# A nanobody against a halobacterial protein phosphatase

A histidine on a surface loop is the landmark of this site on a protein phosphatase from Halobacteria. An aspartate sits beside it, and the site also includes a helix carrying two arginines and a loop with a phenylalanine and a leucine.

Target: MSRGDRFAPAAPGEEVVHGAAAPGFGRLDPTAAVDDWIAAMRERGVQRVCCLLSERQLERYGDLVGQYQRAFGREQVLHAPVPDHHLAARETLTDEVLPFFETADEQGEPVVTHCLAGIGRTGHVLAAWLVHARGYDPEGTIETVESTGRRPRDAVASGNATETELLALLESLA

Starting nanobody: DVQLVESGGGLVQPGGSLRLSCAASESIFSFSTMAWYRQGPGEQRELVAVINSDGDTDYADSVKGRFTISRDNAKNMVYLLMSNLRPEDTAVYYCNREFLEPWGQGTQVTVSS

The predicted pose of the binder on its target:
């Protein structure tokens, strides 16, 4: 049972883009949780997966992206690594993540994005989506994502970015 | 940017107990997964216990039932309570954040037979 997978929409009322924790978050060996995680996401109607894990974090899983591709389809899976506790590069958002979400949105096909805990990088990316596609302003998107228990300011709290840098990045995505 | 300082190691007889502590220097501790590793003489570093930000825990089979990982987010501390220690538990123990480098100096635990 994947209690604590943190599956939830990007914002109240959002029907397409969701966030979650990685399979086996909190397990010494997370590989044993992958099949159950996939089954749980499919039961929830998820059809696409965006994995934000760094290459180092993926090493704990063997072939996680391949497992997702076999379950969801090769074109239904994106690996867009973001270093833990950092902002996503603007190009990662504009050239990879947001277009991937746009395709899901246009087709009405739920997508889940995840990092490790489902809090920091996931929250940042969900905030970016809401600005880009749902008309939120940067401060409003941060407040909304925080209300779901996520931490879109994680890079700022970690000292790896400034508040100004975060807000400017989000503004540039509108 | 995060510093982790391990303490509480020492020399103990078989069957004894020790409590290791790990002090973190950063306020982001409360949303990090924390872990304890150990490295015995001539051995590779081994992951022995994890605790996620929700407080869920997991253990290597070799220590399950004898070791307990815990955290105090208000103090930015992680603990490893080790009970019923055996000579094979002799190792340098390292606290770790999110399974990432770099490593601290660790704290030596020696269980004399």
């Amino acid at each position: 049972m994947s209690r604590g997978d943190r599956f939830a929409p990007a914002a109240p009322g959002e029907e397409v883009v969701h966030g979650a924790a990685a399979p086996g978050f909190g397990r010494l060996d997370p590989t044993a949780a992958v099949d159950d995680w996939i089954a749980a996401m499919r039961e929830r109607g998820v059809q696409r997966v965006c994995c934000l894990l760094s290459e180092r974090q993926l090493e704990r899983y063997g072939d996680l992206v391949g497992q997702y591709q076999r379950a969801f389809g090769r074109e239904q899976v994106l690996h867009a690594p973001v270093p833990d506790h950092h902002l996503a590069a603007r190009e990662t958002l504009t050239d990879e993540v947001l277009p991937f979400f746009e395709t899901a949105d246009e087709q009405g096909e739920p997508v889940v994005t995840h990092c490790l805990a489902g809090i920091g990088r996931t929250g940042h990316v969900l905030a970016a989506w809401l600005v880009h596609a749902r008309g939120y302003d940067p401060e409003g998107t941060i407040e909304t994502v925080e209300s779901t228990g996520r931490r879109p300011r994680d890079a700022v709290a970690s000292g790896n970015a400034t508040e100004t840098e975060l807000l400017a990045l989000l503004e540039s995505l509108a | 940017d995060v510093q982790l300082v391990e303490s509480g190691g020492g020399l103990v007889q078989p069957g004894g107990s020790l409590r290791l502590s790990c002090a973190a220097s950063e306020s982001i501790f409360s949303f990090s997964t924390m872990a304890w590793y150990r490295q015995g003489p001539g051995e590779q570093r081994e992951l022995v216990a994890v605790i996620n930000s929700d407080g869920d825990t997991d253990y290597a089979d070799s220590v399950k039932g004898r070791f307990t990982i815990s955290r105090d987010n208000a103090k930015n501390m992680v603990y490893l309570l080790m009970s019923n220690l055996r000579p094979e538990d002799t190792a340098v123990y390292y606290c770790n954040r999110e399974f990432l480098e770099p490593w601290g100096q660790g704290t030596q635990v020696t269980v004399s037979s």

Both chains are numbered sequentially, without an antibody numbering scheme. All structures and binding effects here are computed predictions, and none has been measured. A script chooses the substitutions, which are always in the nanobody, and each design is built on and compared with the running best.

## CDR2 and CDR1, from the F25 loop to H85

The first design combines V50T and N52W in CDR2. V50 rests on target R27 and L28, and N52 on target F25 and G26. The result is a large predicted loss, with no reliable placement of the nanobody. Tryptophan may be too bulky so close to the target backbone, though the threonine could contribute.

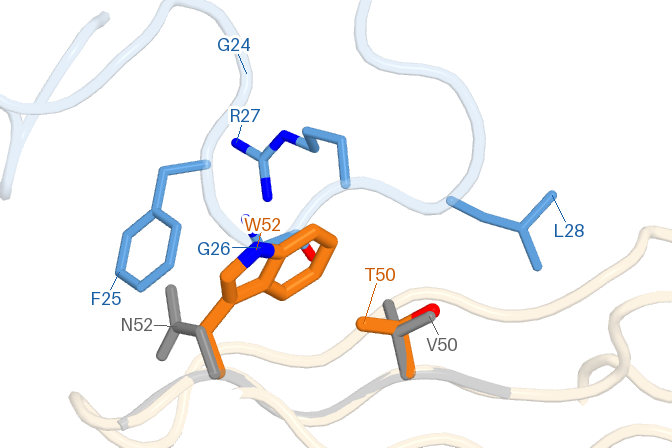
N52W and V50T, overlaid on the earlier pose near target F25 to L28, with old side chains gray, new ones orange and target residues blue. These views use one predicted model apiece and draw its polar contacts as dashes; the text goes by what most predictions agree on, which may be fewer bonds.

F31L and D58R come next. In CDR1, F31 lies against target H85 and R151, while D58 in CDR2 contacts target R27 and L28 and hydrogen-bonds to the L28 backbone. Predicted binding falls steeply and the pose becomes uncertain. Arginine probably cannot replace that hydrogen bond and brings positive charge near R27, while leucine lacks the flat ring.

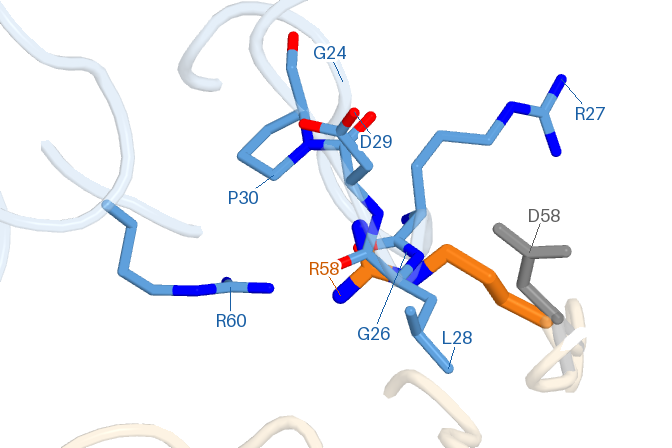
D58R, overlaid on the earlier pose near target R27, L28 and D29.

F31D changes the same ring, together with T57D, where threonine only grazes target G26. This is a predicted loss. D57 remains peripheral, but D31 sits near target D154, so charge repulsion and missing aromatic packing are the likely costs.

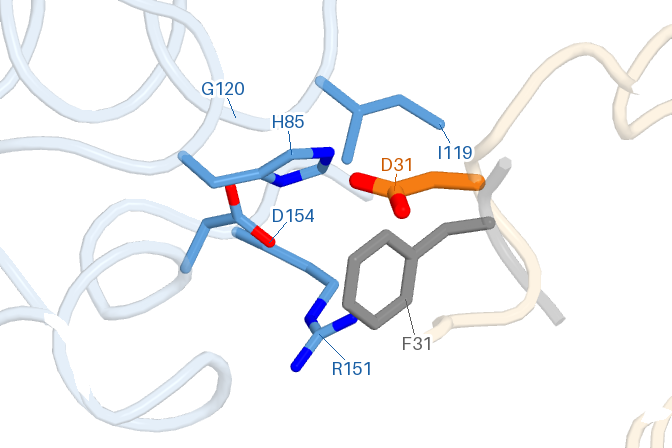
F31D among target H85, I119, R151 and D154.

## CDR3 and the other loops around H85, R60 and R6

S32G removes a light contact with target H85, and F99Y adds a hydroxyl to the CDR3 ring that leans on target R60. A large predicted loss follows, without a dependable pose. The hydroxyl may fit poorly, or glycine may loosen CDR1.

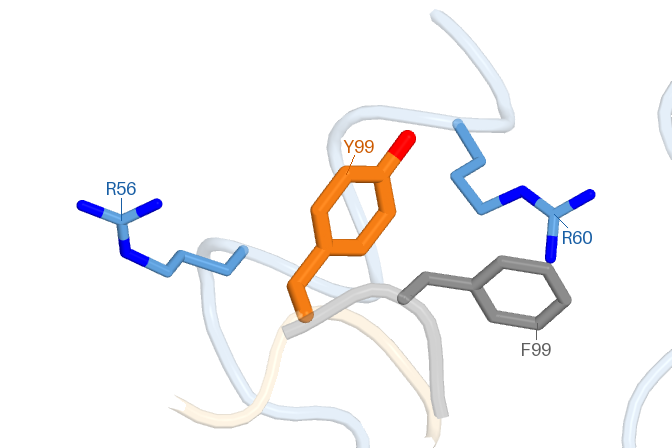
F99Y beside target R56 and R60.

R97K and L100K put two lysines in CDR3, where R97 hydrogen-bonds to target H85 and L100 brushes target R56. The pair gives a predicted loss and an unsettled pose. Lysine may not reproduce arginine's contact, and a new positive charge near R56 could be unwelcome.

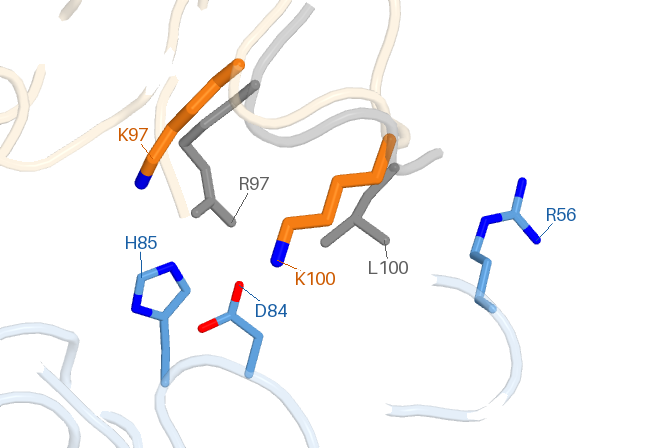
L100K and R97K near target R56, D84 and H85.

D54R reverses the charge of a CDR2 residue salt-bridged to target R6, while L100Y enlarges the leucine at the edge of R56. The predicted loss is large, and no pose is convincing. Two facing arginines would be expected to repel, although the tyrosine's share is unknown.

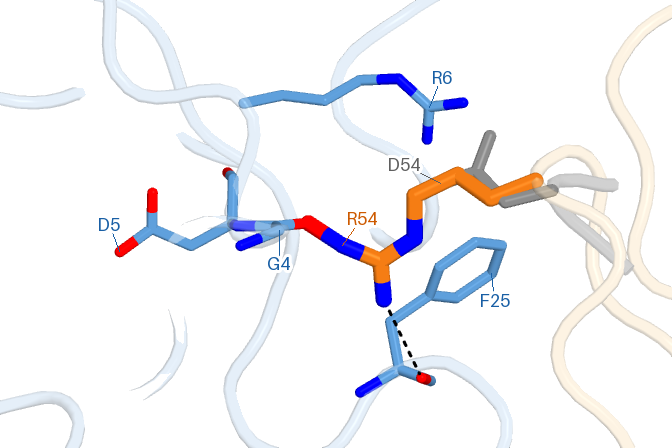
D54R near target R6 and F25.

F31H and R97L change two neighbors of target H85, the ring against it and the arginine hydrogen-bonded to it. Again there is a large predicted loss with no clear pose. Histidine is smaller and more polar than phenylalanine, and leucine has neither arginine's reach nor its charge, so either could be responsible.

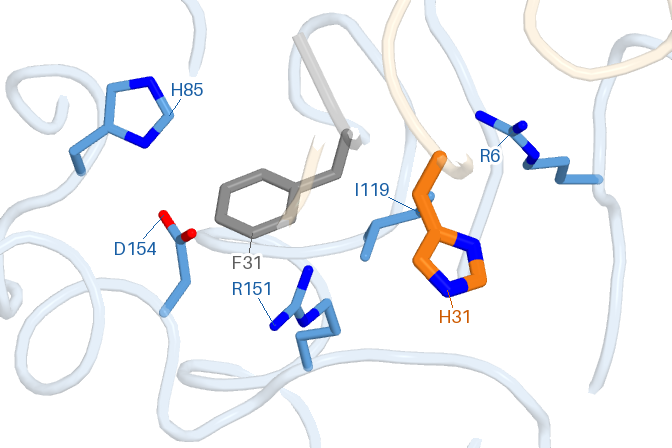
F31H among target H85, I119, R151 and D154.

## The rim of the site, from F25 to R151

N52F places a ring where asparagine meets target F25 and G26, and F99G strips the side chain from target R60. The design shows a large predicted loss and cannot be placed with confidence. Crowding at one position and a gap at the other are both plausible.

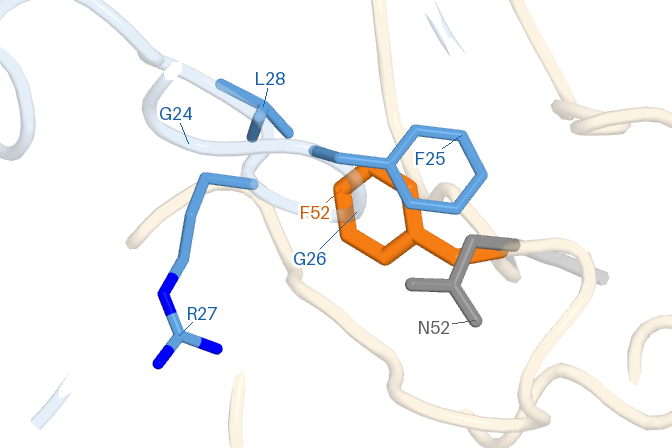
N52F, overlaid on the earlier pose near target F25 and G26.

F31E, N52Q and D58S alter the contacts with target H85 and R151, with F25 and G26, and with R27 and L28, respectively. Together they bring a large predicted loss and leave the pose unresolved. Glutamate may repel target D154, glutamine may be too long, and serine may fall short of the L28 backbone.

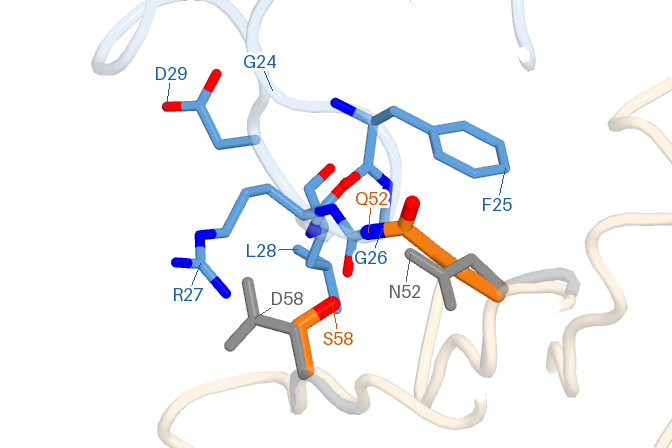
D58S and N52Q, overlaid on the earlier pose along target F25 to D29.

F31K replaces the ring against H85 and R151, and S53R lengthens a serine that just reaches target R6 and F25. Here too the predicted loss is large, with no trustworthy pose. Both new positive charges would lie near target arginines, which probably disfavors them.

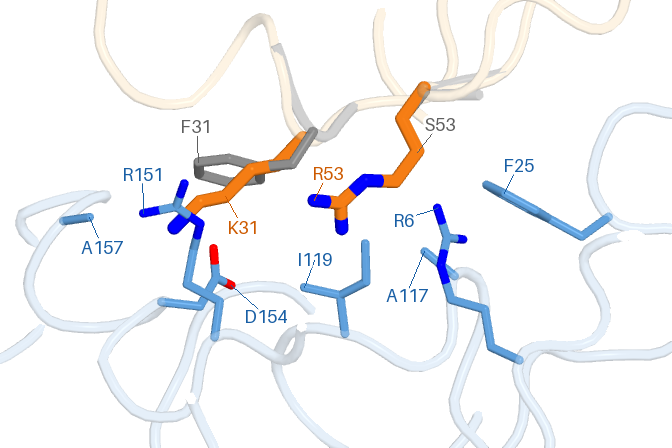
S53R and F31K, overlaid on the earlier pose near target R6, F25, R151 and D154.

## CDR3 along the R56 helix

E98D and E101D each shorten an acid by one carbon. E98 lies near the like charge of target D84, and E101 hardly touches target R56. The outcome is a large predicted gain, and this becomes the running best. D98 is still near D84, but hydrogen-bonds to target H85 and, through its backbone, to target Q57. D101 forms a salt bridge with R56. Nanobody R97, F99 and L100 also gain packing on target H85, L116 and Q57, respectively, which suggests that the whole loop seats more closely.

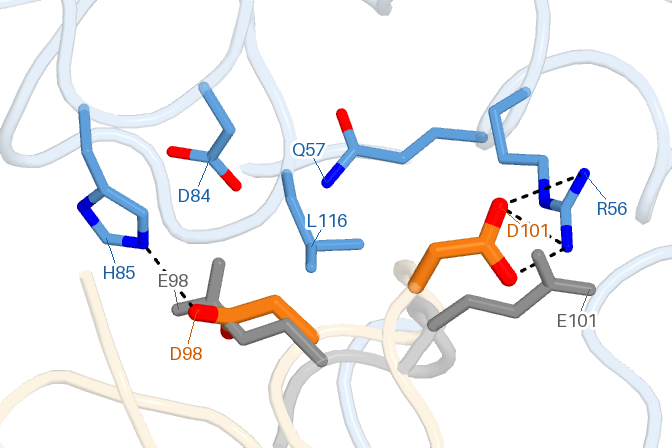
E98D and E101D with target R56, Q57, D84 and H85.

S32D changes the serine at the fringe of H85, and L100G removes a side chain now resting on target Q57 and D84. Predicted binding is essentially unchanged, so neither is kept. D32 stays marginal, G100 only skims target R56, and nanobody S53 gains a hydrogen bond to target R6. The leucine's packing seems dispensable, unless the other changes offset it.

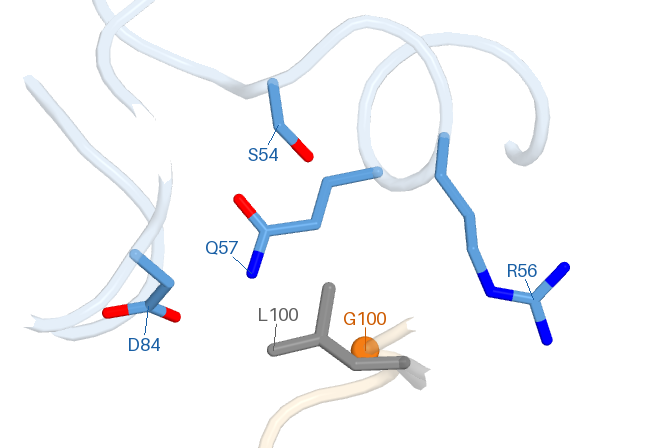
L100G near target R56, Q57 and D84.

E26N, N52Y and D98W replace a CDR1 residue grazing target S158, the asparagine on F25 and G26, and the aspartate bonded to H85 and Q57. A large predicted loss results, and the pose is no longer secure. Tryptophan gives up the acid that engages H85, and another ring at 52 may crowd the target loop.

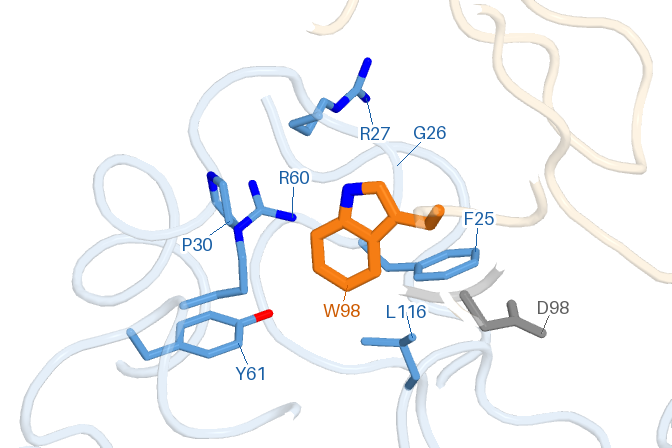
D98W with target R60, Y61 and L116.

M34L changes a residue with no lasting target contact, and D101E lengthens the acid paired with R56. The prediction stays about level, and the running best stands. E101 also makes the salt bridge, hinting that the earlier gain owed more to D98 than to side-chain length at 101.

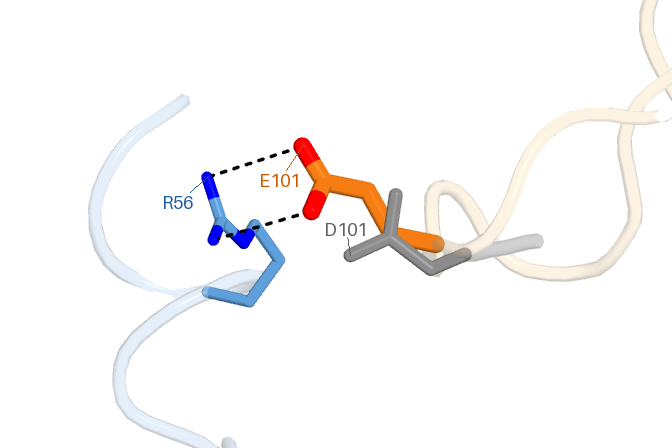
D101E beside target R56.

Y59I alters a slight contact with target L28, and F99Q replaces the ring lying on target R60 and L116. This design suffers a large predicted loss and has no well-defined pose. Glutamine probably cannot supply the same nonpolar surface, though Y59I may also matter.

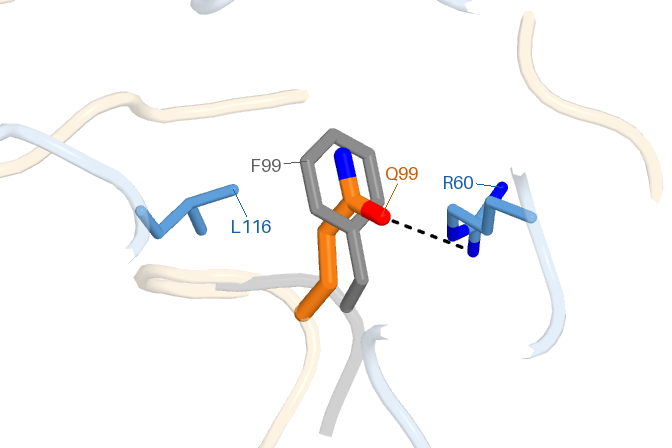
F99Q beside target R60 and L116.

V50T returns with L100V and D101P. In the running best, V50 contacts target L28, L100 contacts Q57 and D84, and D101 pairs with R56. The combination yields a predicted loss. T50 hydrogen-bonds to the target G26 backbone, V100 keeps the Q57 contact, and P101 rests on R56 without a salt bridge. That missing charge pair is a likely cost, as is the packing lost on L28.

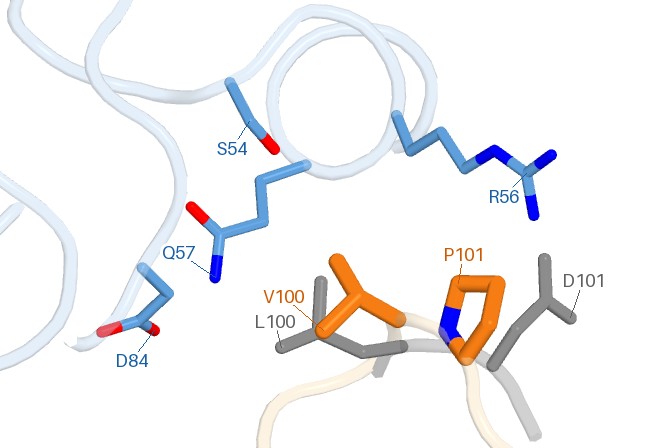
L100V and D101P near target R56, Q57 and D84.

## CDR1 at I119 and CDR2 at G26

F29S and S30W change two CDR1 residues without stable target contacts, and N52T changes the asparagine on F25 and G26. They produce a predicted gain and are carried forward. S29 hydrogen-bonds to target D154, W30 lies on target I119 and R151, and T52 keeps both of the asparagine's contacts. Nanobody F31 gains target G120 and D154 and S53 bonds to R6, while I28 leaves target A157 and S158. CDR1 appears to shift into a better fit, but no single substitution can be credited.

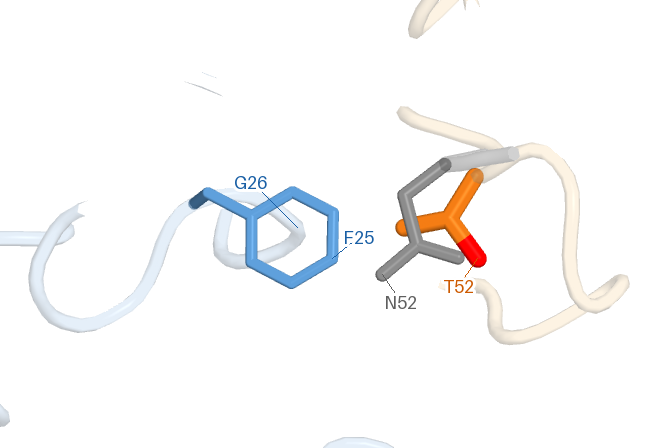
N52T against target F25 and G26.

T52I makes the residue on F25 and G26 more hydrophobic, and S53G removes the hydroxyl bonded to R6. A further predicted gain makes this the running best. I52 keeps both contacts, while G53 has no steady one. The nanobody also loses V50's packing on G26, D54's salt bridge to R6 and R97's hydrogen bond to H85. The contacts alone do not explain the gain, although isoleucine may cover F25 better and glycine may relax the turn.

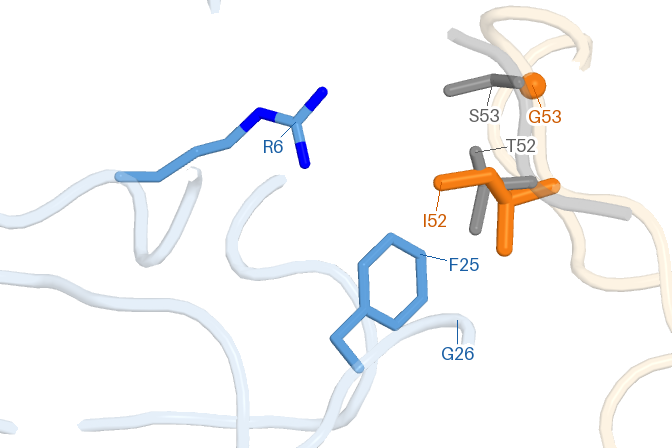
T52I and S53G near target R6, F25 and G26.

## The assembled interface

That design is the best overall, with a confidently modelled interface and a large predicted gain over the start. It carries F29S, S30W, N52I, S53G, E98D and E101D.

Final nanobody: DVQLVESGGGLVQPGGSLRLSCAASESISWFSTMAWYRQGPGEQRELVAVIIGDGDTDYADSVKGRFTISRDNAKNMVYLLMSNLRPEDTAVYYCNRDFLDPWGQGTQVTVSS

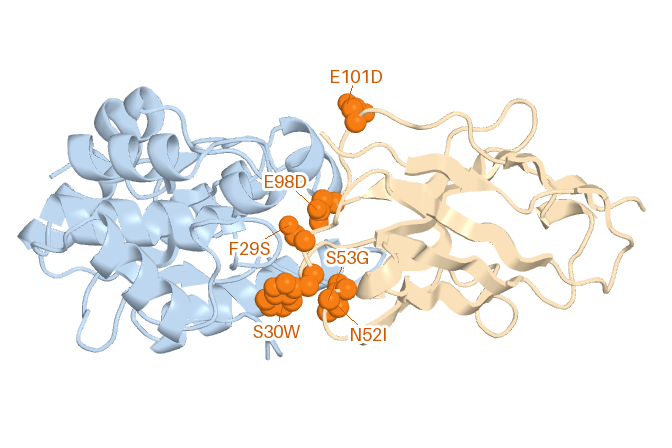
The final complex, with the target pale blue, the nanobody pale orange and the changed side chains as orange spheres.

The predictions favor phenylalanine at nanobody 31, against target A117, I119, G120, R151 and D154, and at 99, against target R60 and L116. Every design replacing either ring lost ground, though always alongside other substitutions. Next to F31, they favor a small hydrogen-bonding side chain at 29 for D154 and a large aromatic at 30 for I119.

In CDR3, they favor R97 and a short acid at 98 to engage target H85, and either acid at 101 for target R56. The target's F25 to L28 loop is best served by a compact, β-branched residue at 52, aspartate at 58 for the L28 backbone, and framework L47 against the L28 side chain. Bonds to target R6 appear optional.

The predictions argue against rings or glutamine at 52, charges at 31, proline in place of the acid at 101, and new positive side chains facing this site's many arginines.